# Reading a minibinder interface on an exonuclease domain

A tryptophan sits in a loop of the target, offering a broad aromatic ring for a binder to cover. Near it lie hydrophobic strands and, farther along, a cluster of acidic side chains. The target is an exonuclease domain-containing protein from Protostomia, and the binder is a 78-residue miniprotein. The structures and binding effects described here may be plausible, but all are computed and none is measured.

Target sequence: MSSLKLHQQRFDYFLVLDFEATCEQNAKIQPQEIIEFPVLKVNGTTWETESIFHQYVRPVHHPRLTTFCTELTGIIQNQVDEQPDFIETFRLFEDWMHKEKLLDGMMTSVFVTCGDWDLKTW

Starting binder sequence: MSYTIIVFGPRMSREDAELLAESFRARGISAEVKARDDDGLTVYWVSIDEDDAPRLLALIRDALSGDDRLRRLRARRR

Computed backbone of the complex, before any changes:
């Protein structure tokens, strides 16, 4: 009766990723660093979230968050203190992807991210 | 600003990208297929308008009740 799948897309999962990063009001922090790494595993047919990877990330080049950054993101200093840095966080993310069977070739997935700057892989 | 959908696993064919973009459009998400010729290969992806991010997040159903990150994402886009 209902045709909720009017257009058959072929990906089993959407991996919705929306980083938070260090920032400054009216200025550019160089380098900009990721401080929160959330990924939602969303069923591509039902659009239900089945799993979430979430990690706060310790910035190493500019370890102290600005007041503006905290006001914008809601992330306070002690949430990033003593957390893994980005390199270690990425390894934890890879471990989660293995656990979720997203890397073994049996299921297909596609990342959904916001902005031109995310995943700047040339 | 736009969402960029990056293929993970099998490479996205043009047909897969078109079907994906249409599935988003059927749910009210402004999406379009983009292509680039890079080193003799055509790479396809789907671009989603950033202004539609709150609508995308609202369509995602939280099977993990009370999940704080999904709530924060929805609230941030006000």
């Amino acid at each position: 009766m209902s045709s909720l799948k009017l257009h058959q897309q072929r990906f089993d999962y959407f991996l919705v990723l929306d980083f938070e990063a260090t920032c400054e009001q009216n200025a550019k922090i160089q380098p900009q660093e990721i401080i929160e790494f959330p990924v939602l595993k969303v069923n591509g047919t039902t659009w239900e979230t089945e799993s979430i990877f979430h990690q706060y990330v310790r910035p190493v080049h500019h370890p102290r968050l600005t007041t503006f950054c905290t006001e914008l993101t809601g992330i306070i200093q002690n949430q990033v203190d003593e957390q893994p840095d980005f390199i270690e966080t990425f390894r934890l993310f890879e471990d989660w992807m293995h656990k979720e069977k997203l890397l073994d070739g049996m299921m297909t997935s596609v990342f959904v991210t916001c902005g031109d700057w995310d995943l700047k892989t040339w | 600003m736009s969402y960029t959908i990056i293929v993970f696993g099998p490479r996205m064919s043009r047909e897969d990208a078109e079907l994906l973009a249409e599935s988003f459009r059927a749910r009210g998400i402004s999406a379009e297929v983009k292509a680039r010729d890079d080193d003799g290969l055509t790479v396809y992806w789907v671009s989603i308008d950033e202004d539609d991010a709150p609508r995308l997040l609202a369509l995602i159903r939280d099977a993990l009740s009370g999940d704080d990150r999904l709530r924060r994402l929805r609230a941030r886009r006000r």

In the starting model, the binder's first strand lies along target F111 to C114. Its first helix meets target Q9 to F14, and both that helix and the second reach the tryptophan, W47. The third helix brings arginines to target D18, E20 and E36. Every mutation is in the binder, and each mutant is compared with the baseline, the leading design at that point.

## L64N

The predicted grip of the L64N mutant on the target tightens. The leucine, in a binder loop, rests against target S51 and I52, whereas the asparagine holds no lasting contact. Nearby, binder I60 gains target W47, and binder R61 forms a salt bridge with target E48. The benefit may therefore come from the way the loop settles around a smaller, polar residue. This mutant becomes the baseline.

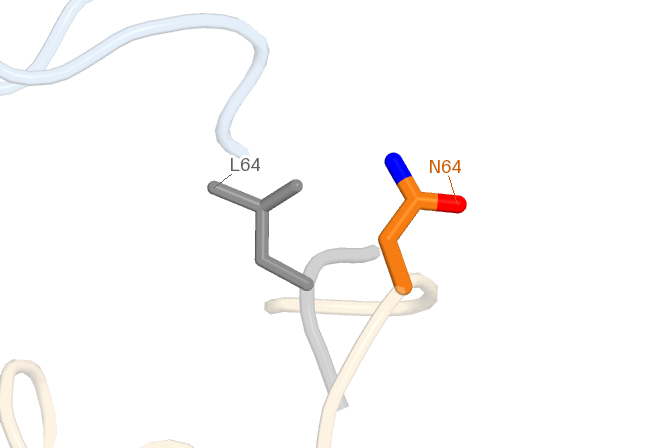
L64N, with no target residue near enough to draw; in the close-ups, old side chains are gray, new ones orange and target residues blue. Throughout, dashed lines are the polar contacts of just the one model drawn; the discussion ignores those that don't recur across predictions.

## E22A

For E22A, the model finds essentially no change in affinity. Glutamate and alanine alike only graze target H7 from the first helix, so there is little to lose here. The salt bridge from binder R61 to target E48 disappears without apparent cost. The baseline stays.

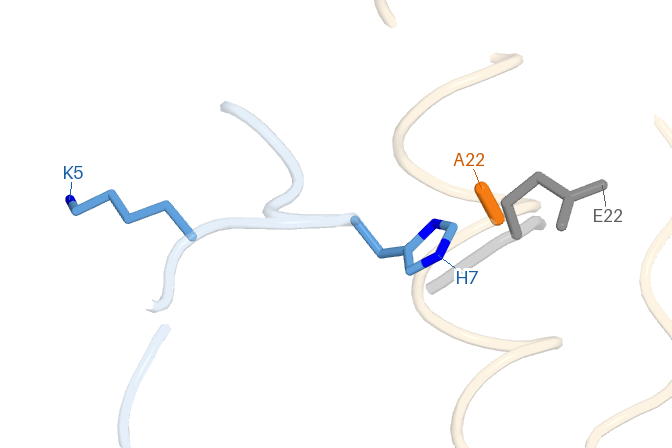
E22A beside target K5 and H7.

## A63V

A63V leaves predicted binding about where it was. The larger valine turns this loop position's glancing contact with target E48 into a fuller one. Elsewhere, binder M12 gains target V110 while binder W45 loses target L119. More contact need not mean a better design, and the mutation is dropped.

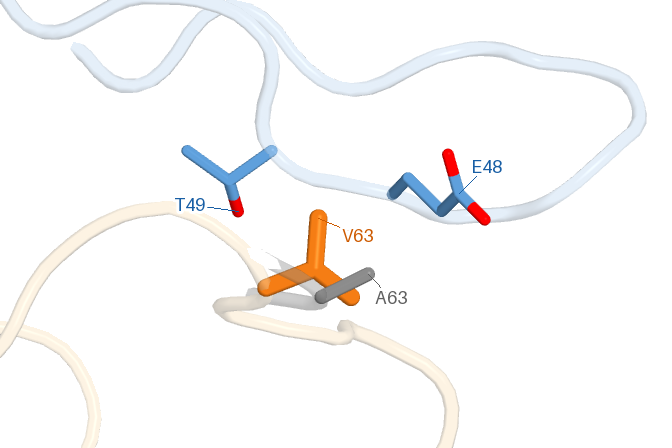
A63V beside target E48 and T49.

## L56F, I60V and R74L

Swapping in L56F, I60V and R74L is expected to make a stronger binder. In the second helix, F56 keeps the leucine's contact with target W47 and also reaches target V112. In the following loop, V60 stays on W47 but gives up target V42. In the third helix, L74 brushes target L40, where the arginine had no stable partner.

Better coverage of hydrophobic surface is a reasonable explanation, although no single mutation can take the credit. All three enter the baseline.

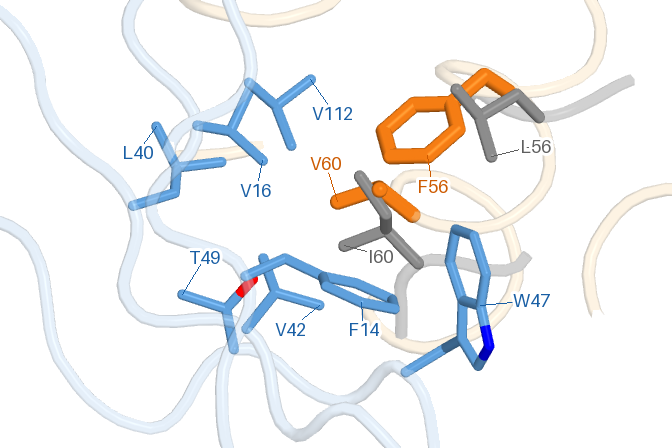
L56F and I60V among target F14, V16, L40, V42, W47, T49 and V112.

## Y3F, T4I and D16Q

For Y3F, T4I and D16Q together, the computed verdict is a large loss. Near the binder's N-terminus, F3 loses the tyrosine's light touch on target G115, and I4 loses the backbone hydrogen bond to that glycine. In the first helix, neutral Q16 keeps neither the aspartate's salt bridge with target R10 nor its contact with target F11.

The binder moves, and the backbone bond from its I6 to target T113 breaks. Either the disturbed strand or the missing charge could be responsible. The baseline stands.

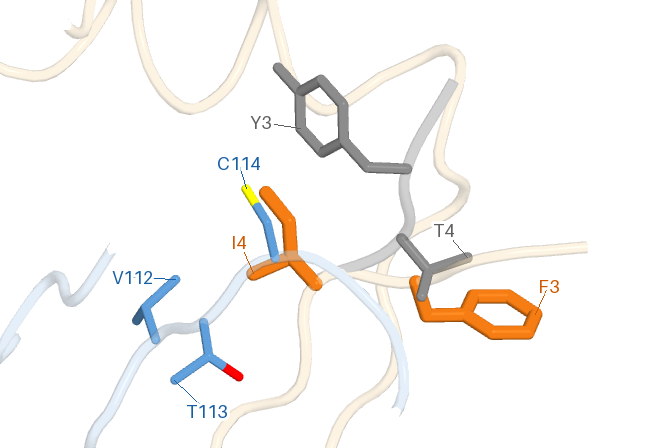
Y3F and T4I near target V112, T113 and C114.

## F24M, L57Q and L73R

With F24M, L57Q and L73R, the modelled grip loosens sharply. M24 in the first helix still meets target W47 but trades target F14 for V112. Polar Q57 in the second helix loses the leucine's contact with target C114. R73 in the third helix leaves target P38 and H54 to form salt bridges with D18, E20 and E36.

Those charge pairs look attractive, but the binder is repositioned, and they apparently fail to offset the lost hydrophobic contacts. None of these mutations is kept.

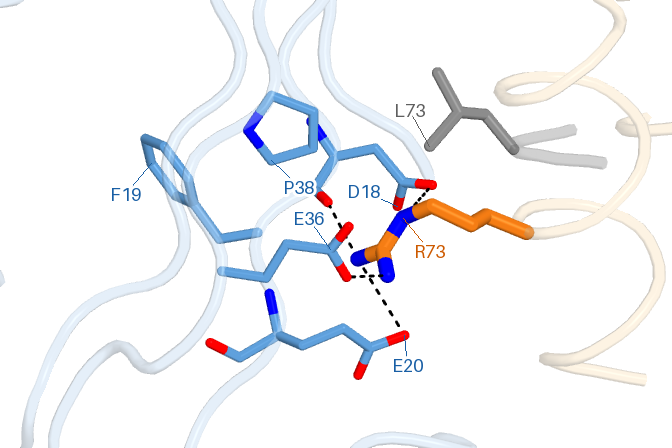
L73R with target D18, F19, E20, E36 and P38.

## I5Y and F24V

The mutant carrying I5Y and F24V shows a large loss in predicted affinity. The isoleucine in the first strand lightly touches target V112 to C114, whereas the bulkier tyrosine lies against target L119 and K120. V24 retains target W47 but no longer reaches F14.

The binder settles differently, gaining salt bridges to target D116 and D118 while losing backbone bonds to T113 and G115. That looks like a poor exchange, whichever mutation drives it, and the baseline remains.

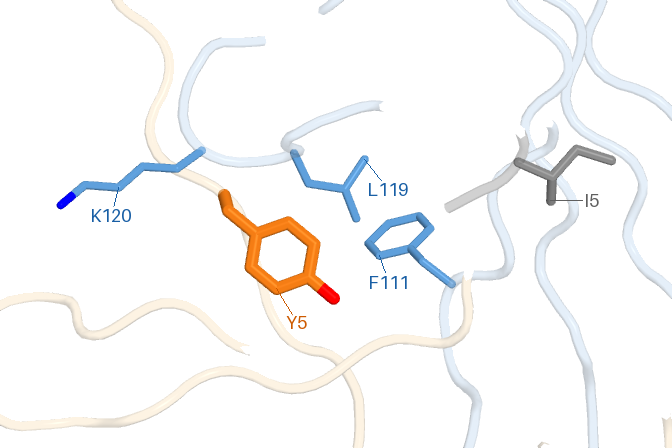
I5Y near target F111, L119 and K120.

## L19V, F24S and L70V

Together, L19V, F24S and L70V weaken predicted binding. Each shortens a helical side chain. V19 meets target Q9 in place of R10, small polar S24 loses both target F14 and W47, and V70 keeps target T49 but loses L40.

Thinner hydrophobic packing probably contributes, and the mutant is set aside. Methionine, valine and serine at position 24 all give up F14, though each arrives with other mutations that could explain its result.

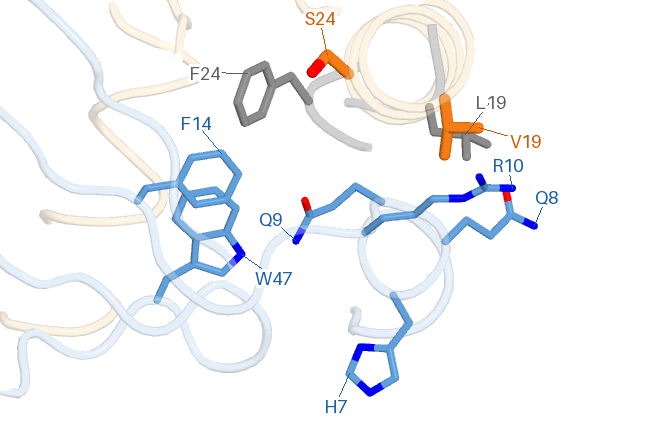
L19V and F24S with target H7 to R10, F14 and W47.

## V7Q

Introducing V7Q is predicted to leave a weaker binder. The valine, in the first strand, nestles against target V110 and V112, while the glutamine finds no consistent partner. The binder slips, and its T4, I6 and F8 lose their backbone bonds to target G115, T113 and F111.

Because this mutation stands alone, the inference is cleaner: a hydrophobic, beta-branched residue here seems to hold the two strands in register. The baseline keeps V7.

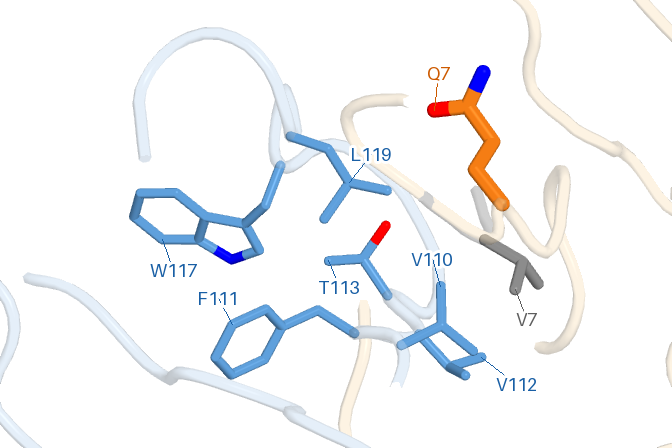
V7Q beside target V110 to T113, W117 and L119.

## M12W and R77W

M12W with R77W earns a computed verdict of heavy loss. In the loop after the first strand, W12 keeps target F11 but exchanges V110 for T108. Near the binder's C-terminus, W77 spreads over target V16, L17, D18, P38 and L40, giving up the arginine's salt bridge with D18 and its hydrogen bond to the C114 backbone.

The binder is displaced, and its backbone bonds to target T113 and G115 are lost. The large rings may fit only at the expense of strand pairing. Neither is retained.

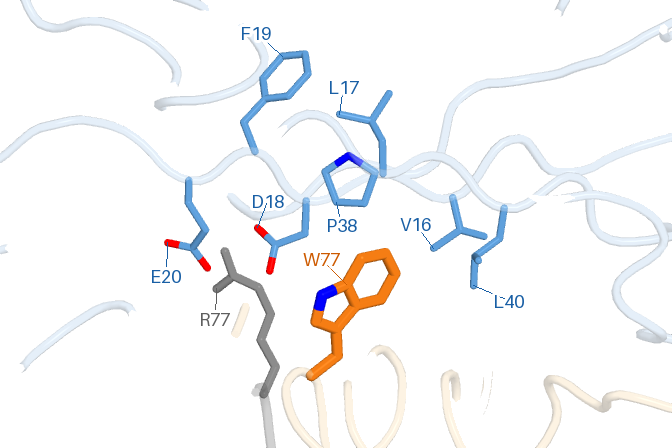
R77W against target V16 to E20, P38 and L40.

## E22A and I29V

The grip of the mutant with E22A and I29V is predicted to tighten. Neither helix position 22 nor loop position 29 holds a persistent target contact, before or after. Elsewhere, binder I6 adds a hydrogen bond with target T113, binder L20 gains target F11, and binder R77 bonds to the target F19 backbone. Binder N64 loses contacts with target W47 and E48.

The mutated residues' own contacts do not explain the gain. E22A was neutral on an earlier baseline, which hints at I29V or the combination, but I29V is not tested alone. Both join the baseline.

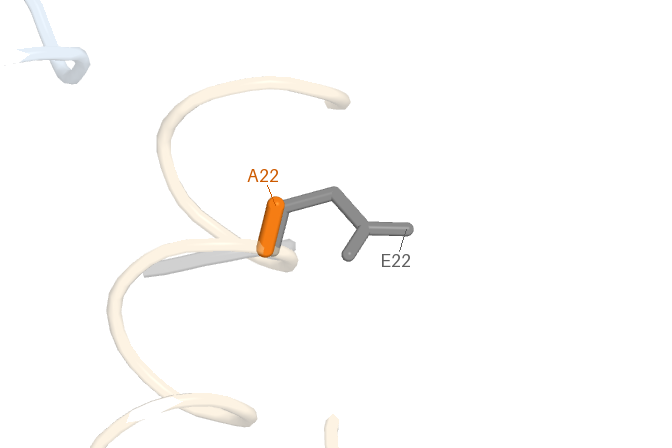
E22A, with no target residue close enough to show.

## I5T, I6V and L41E

Combining I5T, I6V and L41E brings a steep fall in computed affinity. T5 skims the target strand much as the isoleucine did. V6 keeps the backbone pairing with target T113 but loses the additional hydrogen bond. Position 41, in the third strand, stays off the target as either residue.

These small contact changes hardly account for so large a loss. Polar substitutions might disturb the binder's own fold, but that is conjecture. The baseline holds.

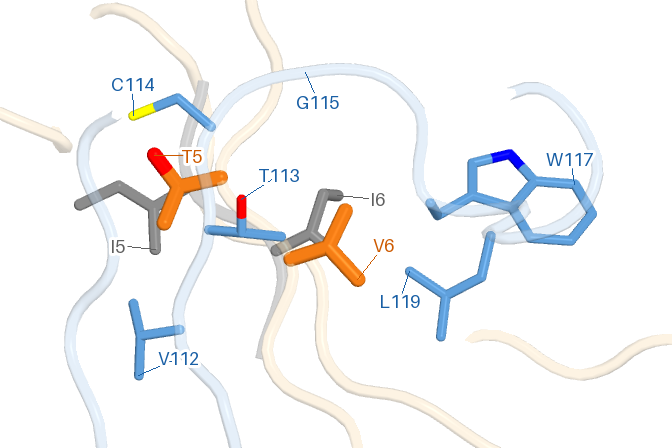
I5T and I6V along target V112 to G115, W117 and L119.

## V7Q and L19N

V7Q paired with L19N greatly weakens binding in the model. Q7 again lets go of target V110 and V112, and the binder changes position, losing backbone bonds to target F111 and T113. N19 only grazes target Q8 and Q9, where the leucine lay against Q9 and R10.

The loss is larger than for V7Q alone, suggesting an added cost from L19N, although the baselines differ. The pair is discarded.

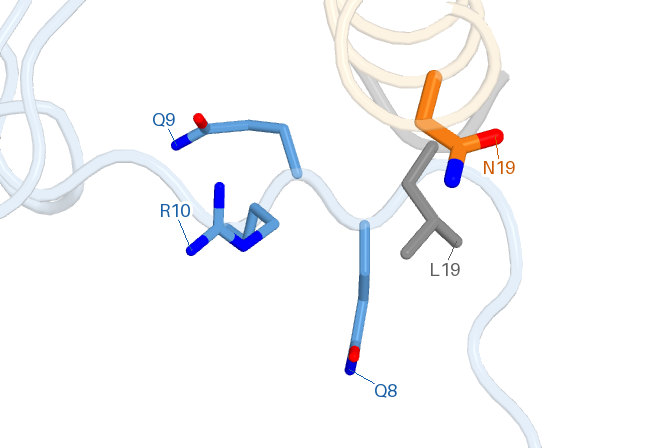
L19N beside target Q8, Q9 and R10.

## V7Q, L70I and R77P

Adding V7Q, L70I and R77P should yield a weaker binder, by prediction. Q7 leaves target V110 and V112 for F11, and backbone bonds to target F111 and T113 vanish once more. I70 keeps target T49 and I52 but loses L40. Proline at 77 cannot maintain the arginine's salt bridges with target D18 and E20.

V7Q alone already causes a loss, so this mutant says little about the other two mutations. The baseline is unchanged.

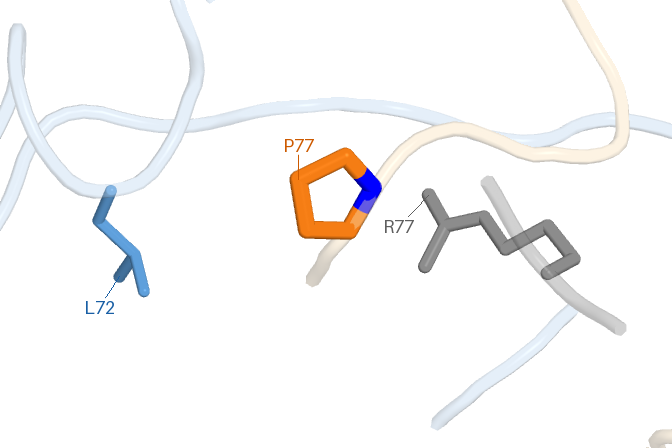
R77P near target L72.

## F56L, L57M and R72S

For F56L, L57M and R72S, the predicted verdict is a severe loss. L56 leaves target W47 and V112 for V16, and M57 moves from target C114 to D18 and L40. In the third helix, S72 loses the arginine's salt bridge with target E36.

The binder reorients, and its I6 no longer bonds to target T113. Leucine at 56 did reach W47 in earlier designs, so that reversion alone may not explain the movement. The mutant is not carried forward.

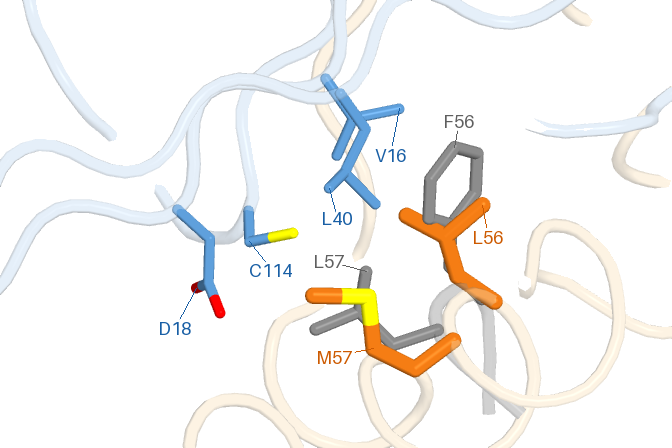
F56L and L57M with target V16, D18, L40 and C114.

## L57K

The computed grip of the L57K mutant loosens markedly. The leucine sits against target C114, while the lysine abandons that contact for a salt bridge with target D18. A charge pair may not repay the cost of putting a charged group in a hydrophobic spot. Glutamine and methionine here also lose C114 in much weaker mutants, which fits a need for leucine's shape as well as its chemistry. The baseline keeps L57.

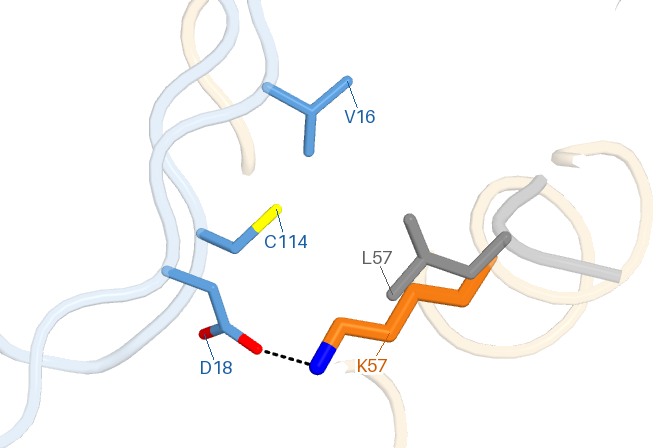
L57K with target V16, D18 and C114.

## The final design

The best design carries E22A, I29V, L56F, I60V, L64N and R74L. Its predicted binding is far better than the starting binder's, and its interface is modelled with confidence.

Final binder sequence: MSYTIIVFGPRMSREDAELLAASFRARGVSAEVKARDDDGLTVYWVSIDEDDAPRFLALVRDANSGDDRLRRLLARRR

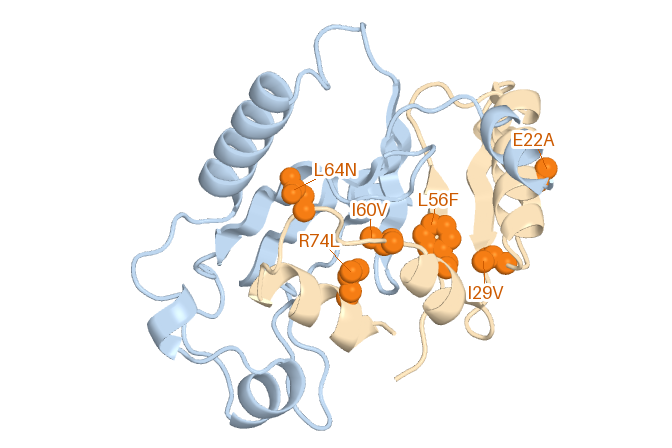
The final complex, with the target pale blue, the binder pale orange and side chains that differ from the start as orange spheres.

## What this target wants

The predictions favor a binder strand paired with the target backbone, through binder T4, I6 and F8 to target G115, T113 and F111. They also favor two hydrophobic residues with direct support from single mutations: binder V7 against target V110 and V112, and binder L57 against target C114.

Around target W47, the favored arrangement is aromatic F24 and F56 with aliphatic L59 and V60 from the binder, whose R61 hydrogen-bonds to the target loop. Binder L19 and L20 cover target Q9 to F14, and binder L70, L73 and L74 cover the patch around target P38 and L40. Charges complement the edges, with binder E15 and D16 at target R10, and binder R72, R76 and R77 at target D18, E20 and E36. These preferences are less certain, since the positions were changed only in groups or not at all.

The models disfavor glutamine at binder position 7, lysine at 57 and, more tentatively, smaller residues at 24 or bulky rings that accompany a break in strand pairing. New salt bridges repeatedly fail to rescue designs that lose hydrophobic packing or backbone bonds. Peripheral binder positions such as 22, 29 and 64 leave more room for change, and can accompany predicted gains while making little target contact themselves.